# Side-chain swaps in a minibinder for a NUDIX hydrolase

The target was a NUDIX hydrolase from Alphaproteobacteria.

Target sequence: MRLYPDRPWVGIGIVIHKDDDILLIKRAKPPYAGQWSLPGGAQDLGETIFQGAYREALEETNIKTTDHRLIDIVDSIHKDENDKIEYHYTLIEVSCLYKSGTLKAMDDASAAQWVPFTKIGNYGLRDETLRIITQSYLSRNASETEE

Starting binder sequence: SEESEEERRRRMEELKKEVREAVEEFAKEFEDEEEKEILREGLEKVLKEDPYLHTILELLKQAWTLDLPGKKKIIKKAFLDILEENQ

Predicted structure:
């Protein structure tokens, strides 16, 4: 339970690239049940951020990932009607590549889909999520050989 | 509160204007007229179809701000992909 926490929680968001597609999931649980977002979840005690990214991708989508890289750090802070901190995550956003596995929505995902990068805007993503996905896309494509 | 049909339409037109301006400004970075035409044709499709607007605007903003090596190649690729996608 992560509502009204005594401290910030560390969350991991994961941009998984398969060719030009990005993996999106539909959240099953509050606070954003029914909304599309990146795969991810809380960091477990005793694991590194990249180990957590690998684990969450596998748990939520059945996808094994590789080549994990840091994208950015995002503060996700939500206050209730009384200006109390209802929700506080420090989100570590991680870029990675599809390695293997057949996509299956599991755990906290009610649906999962490979989405062409150019069409991710059709999924009602938060502005910050769109920014992070775009940053990862640029990074992945900027490293390709010029020709 | 729920956004009215008119408010949504106005917001969409503002977004389209912003995207058009960004594409036109970025097109000045290209010297090849064929590449500029790809951007112009892609822009027409982007303006007709909702799924591309937010994505293209964000891509152009970041490519311009970061001035990454190969940014023109990346933007051209995104527009070619849009032009080749089924509706």
């Amino acid at each position: 339970m992560r509502l009204y926490p005594d401290r910030p929680w560390v969350g991991i968001g994961i941009v998984i690239h398969k060719d030009d597609d990005i993996l999106l999931i539909k959240r099953a649980k509050p606070p954003y049940a029914g909304q599309w977002s990146l795969p991810g979840g809380a960091q477990d005690l005793g694991e590194t951020i990249f180990q957590g990214a690998y684990r969450e991708a596998l748990e939520e989508t059945n996808i094994k990932t590789t080549d994990h890289r840091l994208i950015d750090i995002v503060d996700s802070i939500h206050k209730d009607e009384n200006d109390k901190i209802e929700y506080h995550y420090t989100l570590i956003e991680v870029s990675c590549l599809y390695k293997s596995g057949t996509l299956k929505a599991m755990d906290d995902a009610s649906a999962a889909q490979w989405v062409p990068f150019t069409k991710i805007g059709n999924y009602g993503l938060r502005d910050e999520t769109l920014r992070i996905i775009t940053q990862s896309y640029l990074s992945r494509n900027a490293s390709e050989t010029e020709e | 509160s729920e956004e009215s049909e008119e408010e949504r339409r106005r917001r969409m037109e503002e977004l389209k204007k912003e995207v058009r301006e960004a594409v036109e400004e970025f097109a000045k970075e290209f010297e090849d007229e064929e590449e500029k035409e790809i951007l112009r044709e892609g822009l027409e499709k982007v303006l007709k179809e909702d799924p591309y607007l937010h994505t293209i605007l964000e891509l152009l903003k970041q490519a311009w701000t970061l001035d990454l090596p190969g940014k023109k190649k990346i933007i051209k690729k995104a527009f070619l992909d849009i032009l080749e996608e089924n509706q």

All structures and binding outcomes here were computed predictions, and none was measured experimentally.

## The binding face of helices 3 and 4

The first variant, p.Pro51Phe/p.Glu58Phe/p.Pro69Arg/p.Asp81Gln, was expected to hurt binding badly, so the starting design remained the incumbent. In that design, binder Pro51 rested against target Asn122, and binder Glu58 lay along target Leu130, Arg131 and Thr134. Binder Pro69 grazed target Ala142, while binder Asp81 sat near the like charge of target Asp20. Neutralizing Asp81 made chemical sense, but the variant had no reliable binding pose, and the four swaps could not be judged separately.

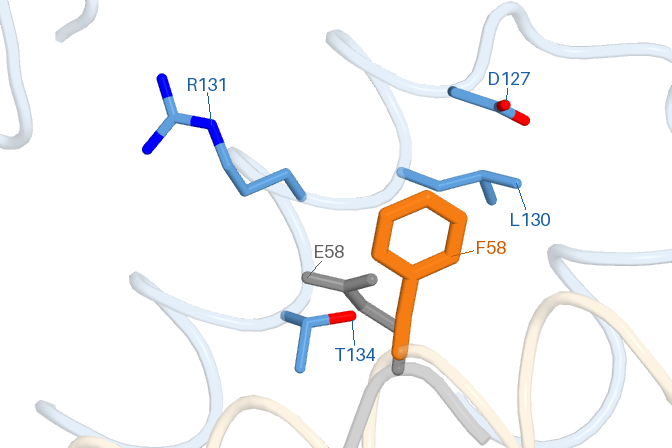
The p.Glu58Phe swap beside target Leu130, Arg131 and Thr134, with the old side chain gray, the new one orange and target residues blue. Each close-up shows one of several predicted models, with close polar atoms joined by dashes; the description keeps to bonds found in a majority of the models.

Next came p.Ser4Asp/p.Lys17Glu/p.Glu58Tyr/p.Leu59Lys, which was also expected to hurt severely. Binder positions 4 and 17, on helix 1, had made no lasting contact with the target. Binder Leu59, however, had nestled among target Phe117, Thr134, Tyr137 and Leu138. Burying a charge in that largely hydrophobic patch was a plausible cause, although the variant could not be placed reliably and the other swaps may have contributed.

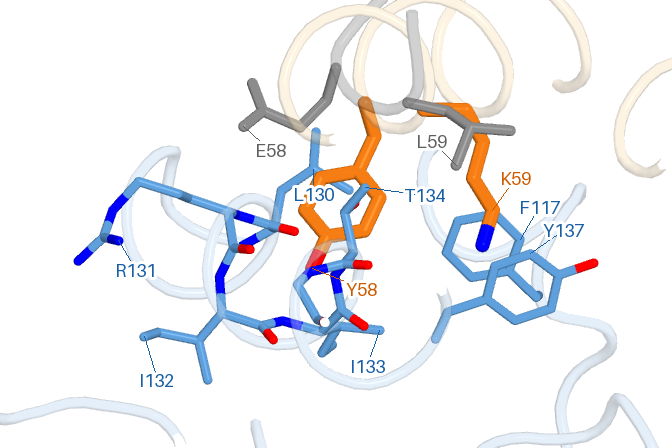
The p.Glu58Tyr/p.Leu59Lys swaps laid onto the earlier pose, near target Phe117, Leu130, Arg131, Thr134 and Tyr137.

On its own, p.Ile74Gln was expected to do great harm. Ile74, on binder helix 4, had fitted against target Leu138, Asn141 and Ala142, and with glutamine no dependable complex emerged. This suggested that the site needed a hydrophobic side chain, since an amide is costly to strip of water unless it finds hydrogen-bond partners.

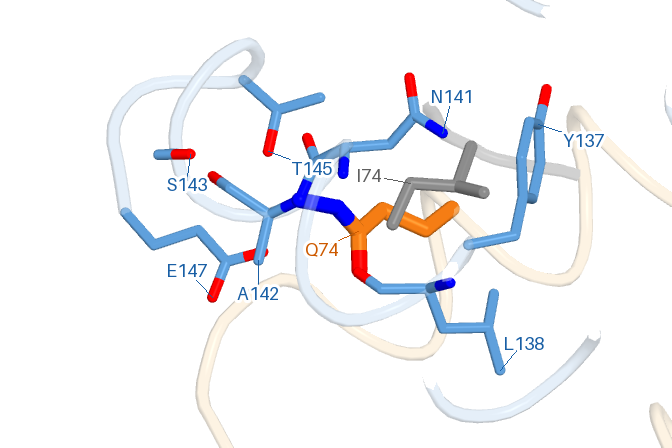
The p.Ile74Gln swap among target Tyr137, Leu138, Asn141 and Ala142.

The shortening swap p.Glu58Asp was expected to hurt a great deal. Binder Asp58 still touched target Thr134 but no longer reached Leu130 or Arg131, and binder Thr55 lost its hydrogen bond to the backbone of target Gly121. Because the charge was unchanged, the likely explanation was the loss of the methylene that had let glutamate stretch across this surface.

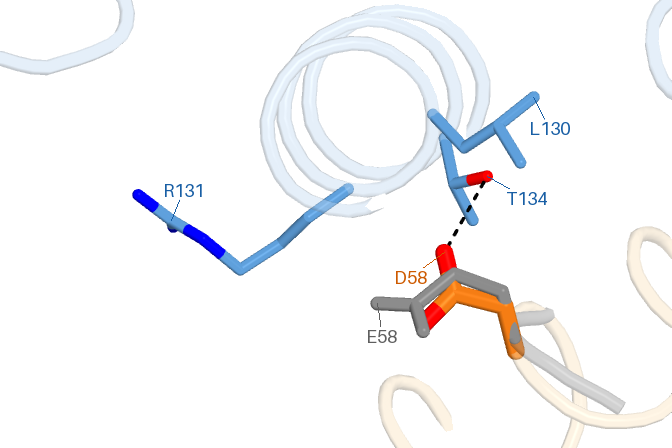
The p.Glu58Asp swap facing target Leu130, Arg131 and Thr134.

With p.Ala63Glu/p.Leu68Phe/p.Lys77Ser/p.Asp81Gly, binding was expected to suffer heavily. Binder Leu68 had leaned on target Leu138, which binder Ala63 only brushed, and binder Lys77 had formed a salt bridge with target Asp20. No trustworthy pose remained. Possible causes included the missing salt bridge, new charge or bulk beside the target leucine, and a glycine loosening helix 4.

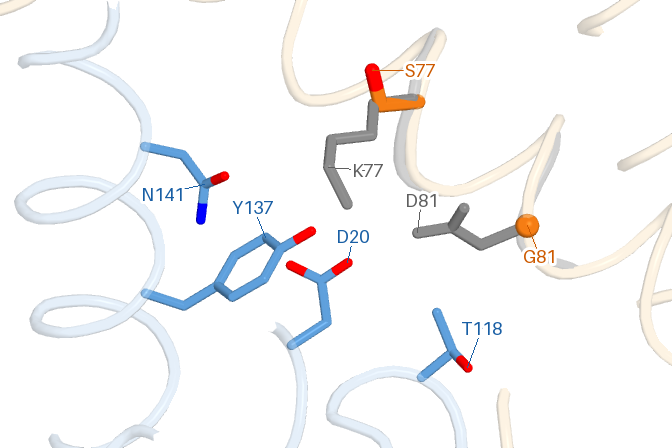
The p.Lys77Ser/p.Asp81Gly swaps laid onto the earlier pose, with target Asp20, Thr118, Tyr137 and Asn141.

The pair p.Pro51Tyr/p.Leu59Lys was expected to hurt sharply, leaving the starting design still the incumbent. It replaced the binder proline next to target Asn122 and again put lysine at the hydrophobic patch around target Phe117 and Leu138. Neither Lys59 variant gave a credible pose, which cast suspicion on that swap, though it was never tested alone.

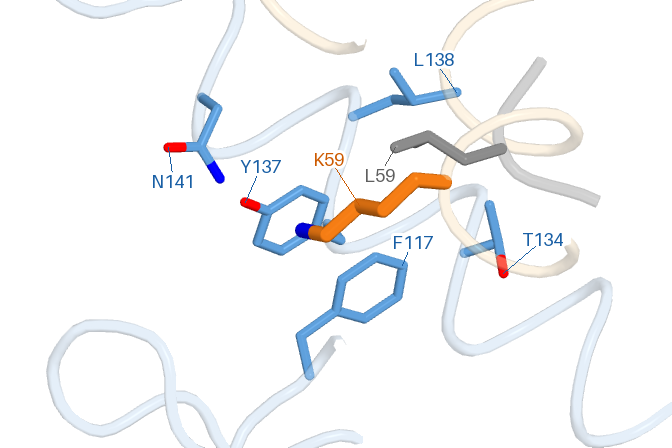
The p.Leu59Lys swap laid onto the earlier pose, amid target Phe117, Thr134, Tyr137 and Leu138.

## Helix 4 and its flanking loops

The charge-preserving pair p.Lys73Arg/p.Glu85Asp was expected to help, and this variant became the incumbent. Binder Lys73 had only skimmed the target's tail, whereas Arg73 hydrogen-bonded to the backbone of target Asn141 and formed a salt bridge with target Glu144. Binder Glu85 had hydrogen-bonded to target Thr118 and touched Lys119, while Asp85 made a salt bridge with that lysine. Binder Ile74 also gained contact with target Tyr137. Better charge pairing at either site could have accounted for the gain.

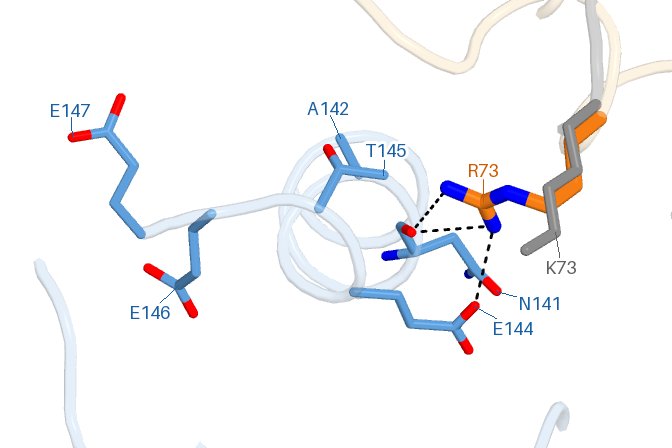
The p.Lys73Arg swap beside target Asn141, Glu144, Thr145 and Glu146.

Against this new incumbent, p.Glu58Asp/p.Asp85Thr was expected to hurt greatly. Threonine at binder position 85 could not keep the salt bridge with target Lys119, and the complex was too uncertain for its contacts to be read. Asp58 had already been damaging alone, so it may have explained much of the loss.

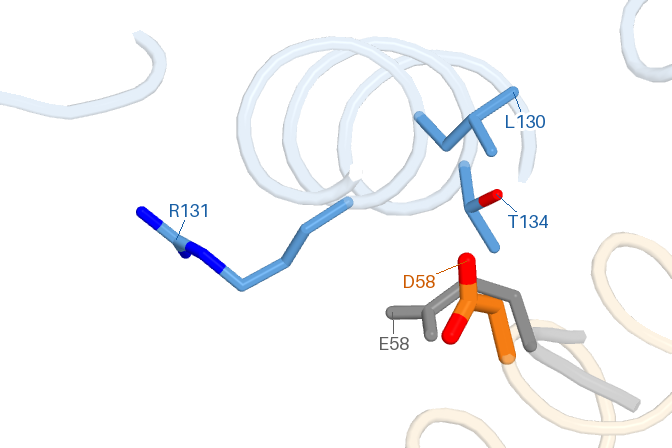
The p.Glu58Asp swap with target Leu130, Arg131 and Thr134.

For p.Leu68Ile/p.Arg73Asp, essentially no change in binding was expected, and the incumbent stayed. Binder Ile68 kept the contact with target Leu138 and also touched Ala142, while binder Asp73 lost the arginine's interactions. Elsewhere, binder Pro69 gained a backbone-to-backbone hydrogen bond with target Ser143, and binder Ile74 parted from target Ala142. Either the arginine's contacts mattered little, or the new loop contacts made up for them.

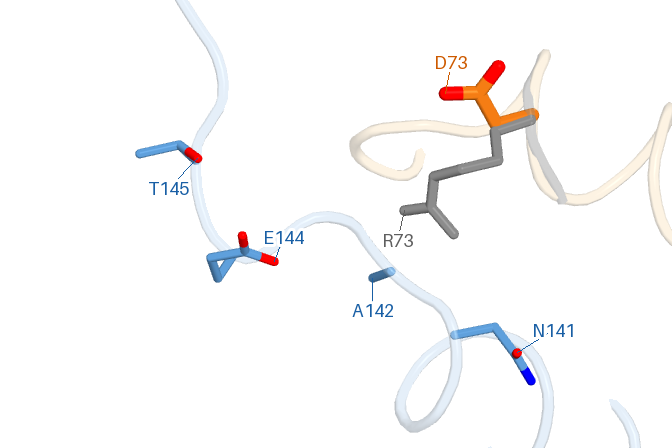
The p.Arg73Asp swap near target Asn141, Ala142, Glu144 and Thr145.

Adding bulk with p.Ala78Trp was expected to hurt. Binder Ala78 had hardly reached target Thr118, and tryptophan pressed against both that residue and Phe117. Binder Pro51 also gained contact with target Gly121. However, binder Tyr52 lost target Lys119, and binder Thr55 lost both its contact with target Thr118 and its hydrogen bond to the Gly121 backbone. The large ring seemed to win its own contacts by displacing the start of helix 3.

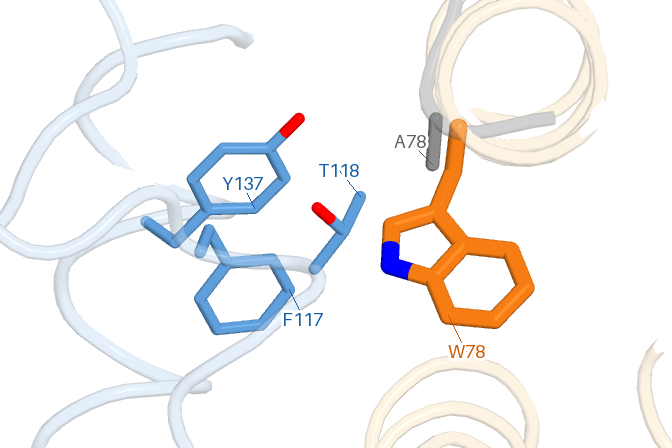
The p.Ala78Trp swap against target Phe117, Thr118 and Tyr137.

## Helix 3 and the neighboring face of helix 4

Removing a hydroxyl through p.Tyr52Phe was expected to hurt as well. Binder Tyr52 had lain against target Thr118 and Lys119, but phenylalanine kept only Thr118. Farther away, binder Arg73 lost its salt bridge with target Glu144 and picked up Thr145, and binder Ile74 lost target Tyr137. The hydroxyl may have helped seat the ring beside the lysine, though that did not readily explain the distant changes.

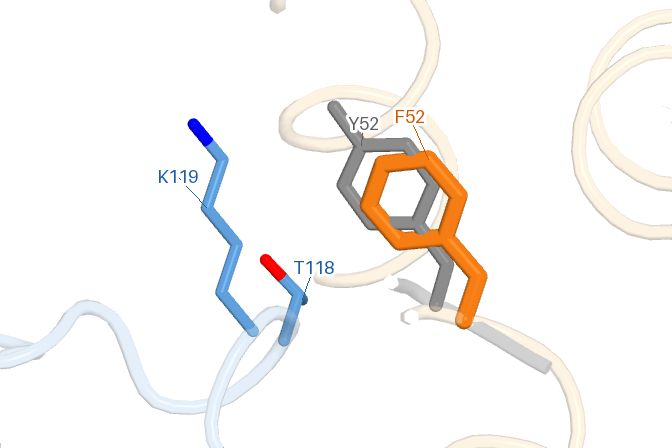
The p.Tyr52Phe swap next to target Thr118 and Lys119.

The variant p.Ile74Thr/p.Lys77Leu/p.Asp81Asn/p.Ile82Phe was expected to hurt severely, and the incumbent held. It put a smaller, more polar residue opposite target Leu138, removed the salt bridge to target Asp20 and enlarged the side chain touching target Thr118. No reliable pose was found. The result echoed earlier losses involving binder positions 74 and 77, without singling out a cause.

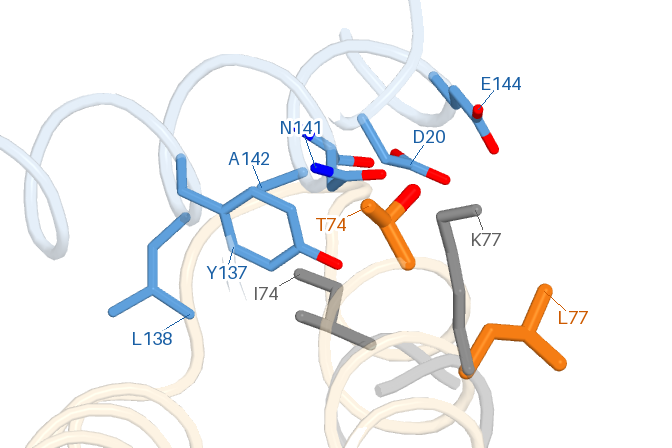
The p.Ile74Thr/p.Lys77Leu swaps laid onto the earlier pose, near target Asp20, Tyr137, Leu138 and Asn141.

The single swap p.Glu58Met was expected to help, and it joined Arg73 and Asp85 in the incumbent. Methionine covered target Leu130, Arg131 and Thr134, as glutamate had. Binder Gln62 gained contact with target Arg131, binder Ala63 with target Leu138, and binder Leu66 with target Gln135. In exchange, binder Leu59 lost target Tyr137, and binder Gln62 lost its contact and hydrogen bond with target Gln135.

Taken with the aspartate result, this suggested that binder position 58 needed flexible reach and had little use for negative charge. Phenylalanine and tyrosine there had appeared only in poorly performing combinations, so they gave no evidence that any large side chain would do.

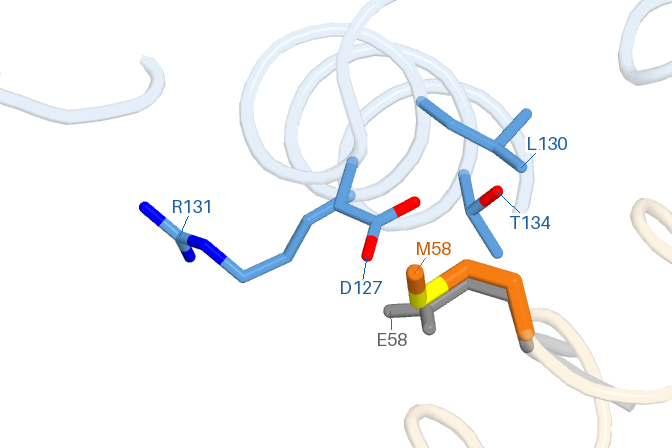
The p.Glu58Met swap alongside target Asp127, Leu130, Arg131 and Thr134.

Tested alone, p.Pro51Glu was expected to leave binding about the same, and the incumbent was kept. Where the binder proline had touched target Asn122, glutamate lay against target Lys119 and formed a salt bridge with it. Binder Leu68 lost a contact with target Ala142. The bridge may have added little because water competes for surface charges and binder Asp85 already paired with that lysine.

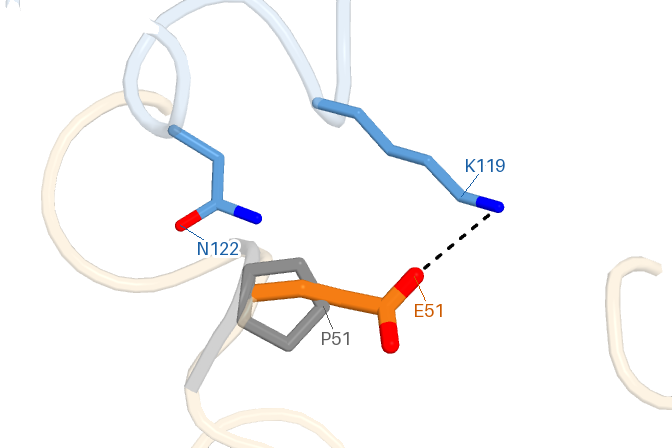
The p.Pro51Glu swap with target Lys119 and Asn122.

## Around binder positions 62 and 81

The combination p.Pro51Glu/p.Gln62Leu/p.Ala78Val/p.Asp81Leu was expected to help, and all four swaps entered the incumbent. Binder Glu51 again paired with target Lys119. Binder Leu62 kept glutamine's contacts with target Arg131 and Thr134 and added Gln135. Binder Val78 reached target Phe117 and Tyr137, apparently filling space without the disruption seen with tryptophan.

Binder Leu81 removed the like-charge pairing with target Asp20 and rested against that residue and Thr118. Binder Lys77 gained a hydrogen bond to target Asn141, although binder Ile74 lost target Tyr137. Closer packing and less repulsion were both plausible contributors, but no single swap could take the credit.

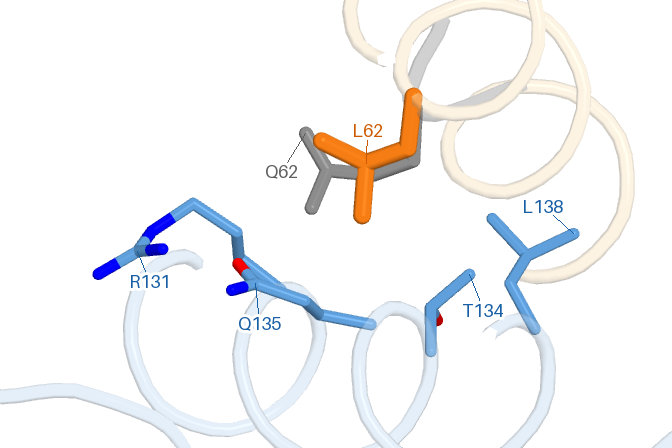
The p.Gln62Leu swap facing target Arg131, Thr134, Gln135 and Leu138.

Introducing a charge with p.Leu62Glu was expected to make little difference, so leucine stayed. Binder Glu62 still touched target Arg131 and Thr134 but lost Gln135, while binder Leu68 gained target Ser139. The position seemed to tolerate either chemistry, which argued against leucine's hydrophobicity being the main source of the preceding gain.

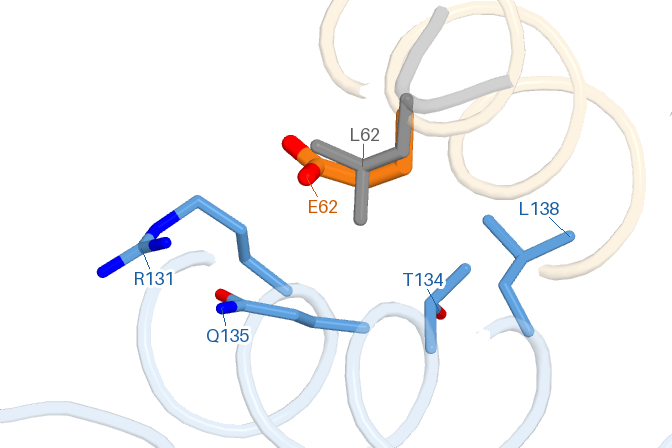
The p.Leu62Glu swap beside target Arg131, Thr134, Gln135 and Leu138.

Together, p.Leu81Phe/p.Gln87Glu were expected to hurt, and neither was kept. Binder Phe81 retained target Asp20 but lost Thr118. Binder Gln87 had just brushed target Lys119, and Glu87 found no consistent partner. The backbone of binder Glu51 gained a hydrogen bond to target Asn122, while binder Thr55 lost one to the backbone of target Ile120. The rigid ring may have fitted less well than leucine, though the two swaps were not separated.

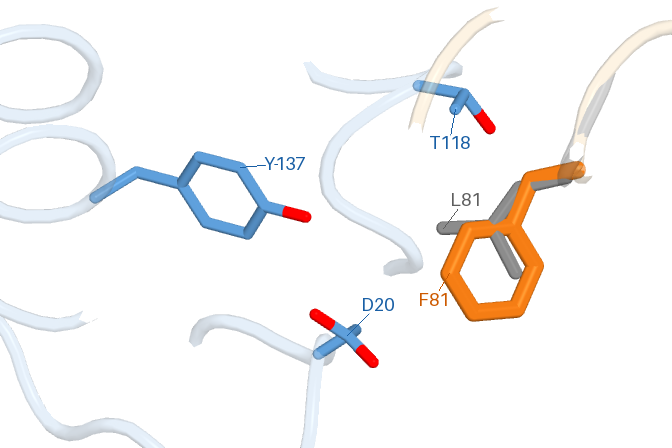
The p.Leu81Phe swap near target Asp20, Thr118 and Tyr137.

## The interface as a whole

The best design carried p.Pro51Glu/p.Glu58Met/p.Gln62Leu/p.Lys73Arg/p.Ala78Val/p.Asp81Leu/p.Glu85Asp. Together these swaps were expected to help binding greatly relative to the start, and the interface was predicted with confidence.

Final binder sequence: SEESEEERRRRMEELKKEVREAVEEFAKEFEDEEEKEILREGLEKVLKEDEYLHTILMLLKLAWTLDLPGKKRIIKKVFLLILEDNQ

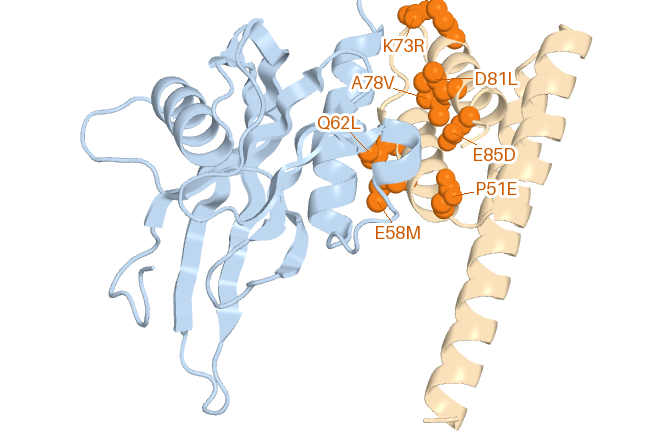
The final complex, with the target pale blue, the binder pale orange and side chains that differ from the start as orange spheres.

The predictions favored a nonpolar center built from binder helices 3 and 4. Binder Leu59, Ile74 and Val78 covered the patch around target Phe117, Tyr137 and Leu138, while binder Met58 stretched across target Leu130, Arg131 and Thr134. Single swaps gave the clearest support for a long, flexible, nonpolar side chain at 58, a hydrophobic one at 74, and tyrosine over phenylalanine at 52.

Around that center, the favored design had binder Thr55 hydrogen-bonding to the backbone of target Thr118, Ile120 and Gly121, and several poorer variants lost such a bond. It met target Asp20 with a positive Lys77 and an uncharged Leu81, and target Lys119 with acids at binder positions 51 and 85. These choices rested on contacts and combined swaps, and Glu51 alone was neutral. Binder position 62 appeared tolerant, as did 68 and 73 when changed together.

The predictions disfavored shortening binder residue 58 to aspartate, making 74 polar or crowding 78 with tryptophan. Less directly, they argued against lysine at 59, losing the lysine at 77 and phenylalanine at 81. Overall, they favored side chains sized to fill the hydrophobic patch while leaving binder Tyr52 and Thr55 seated against the target.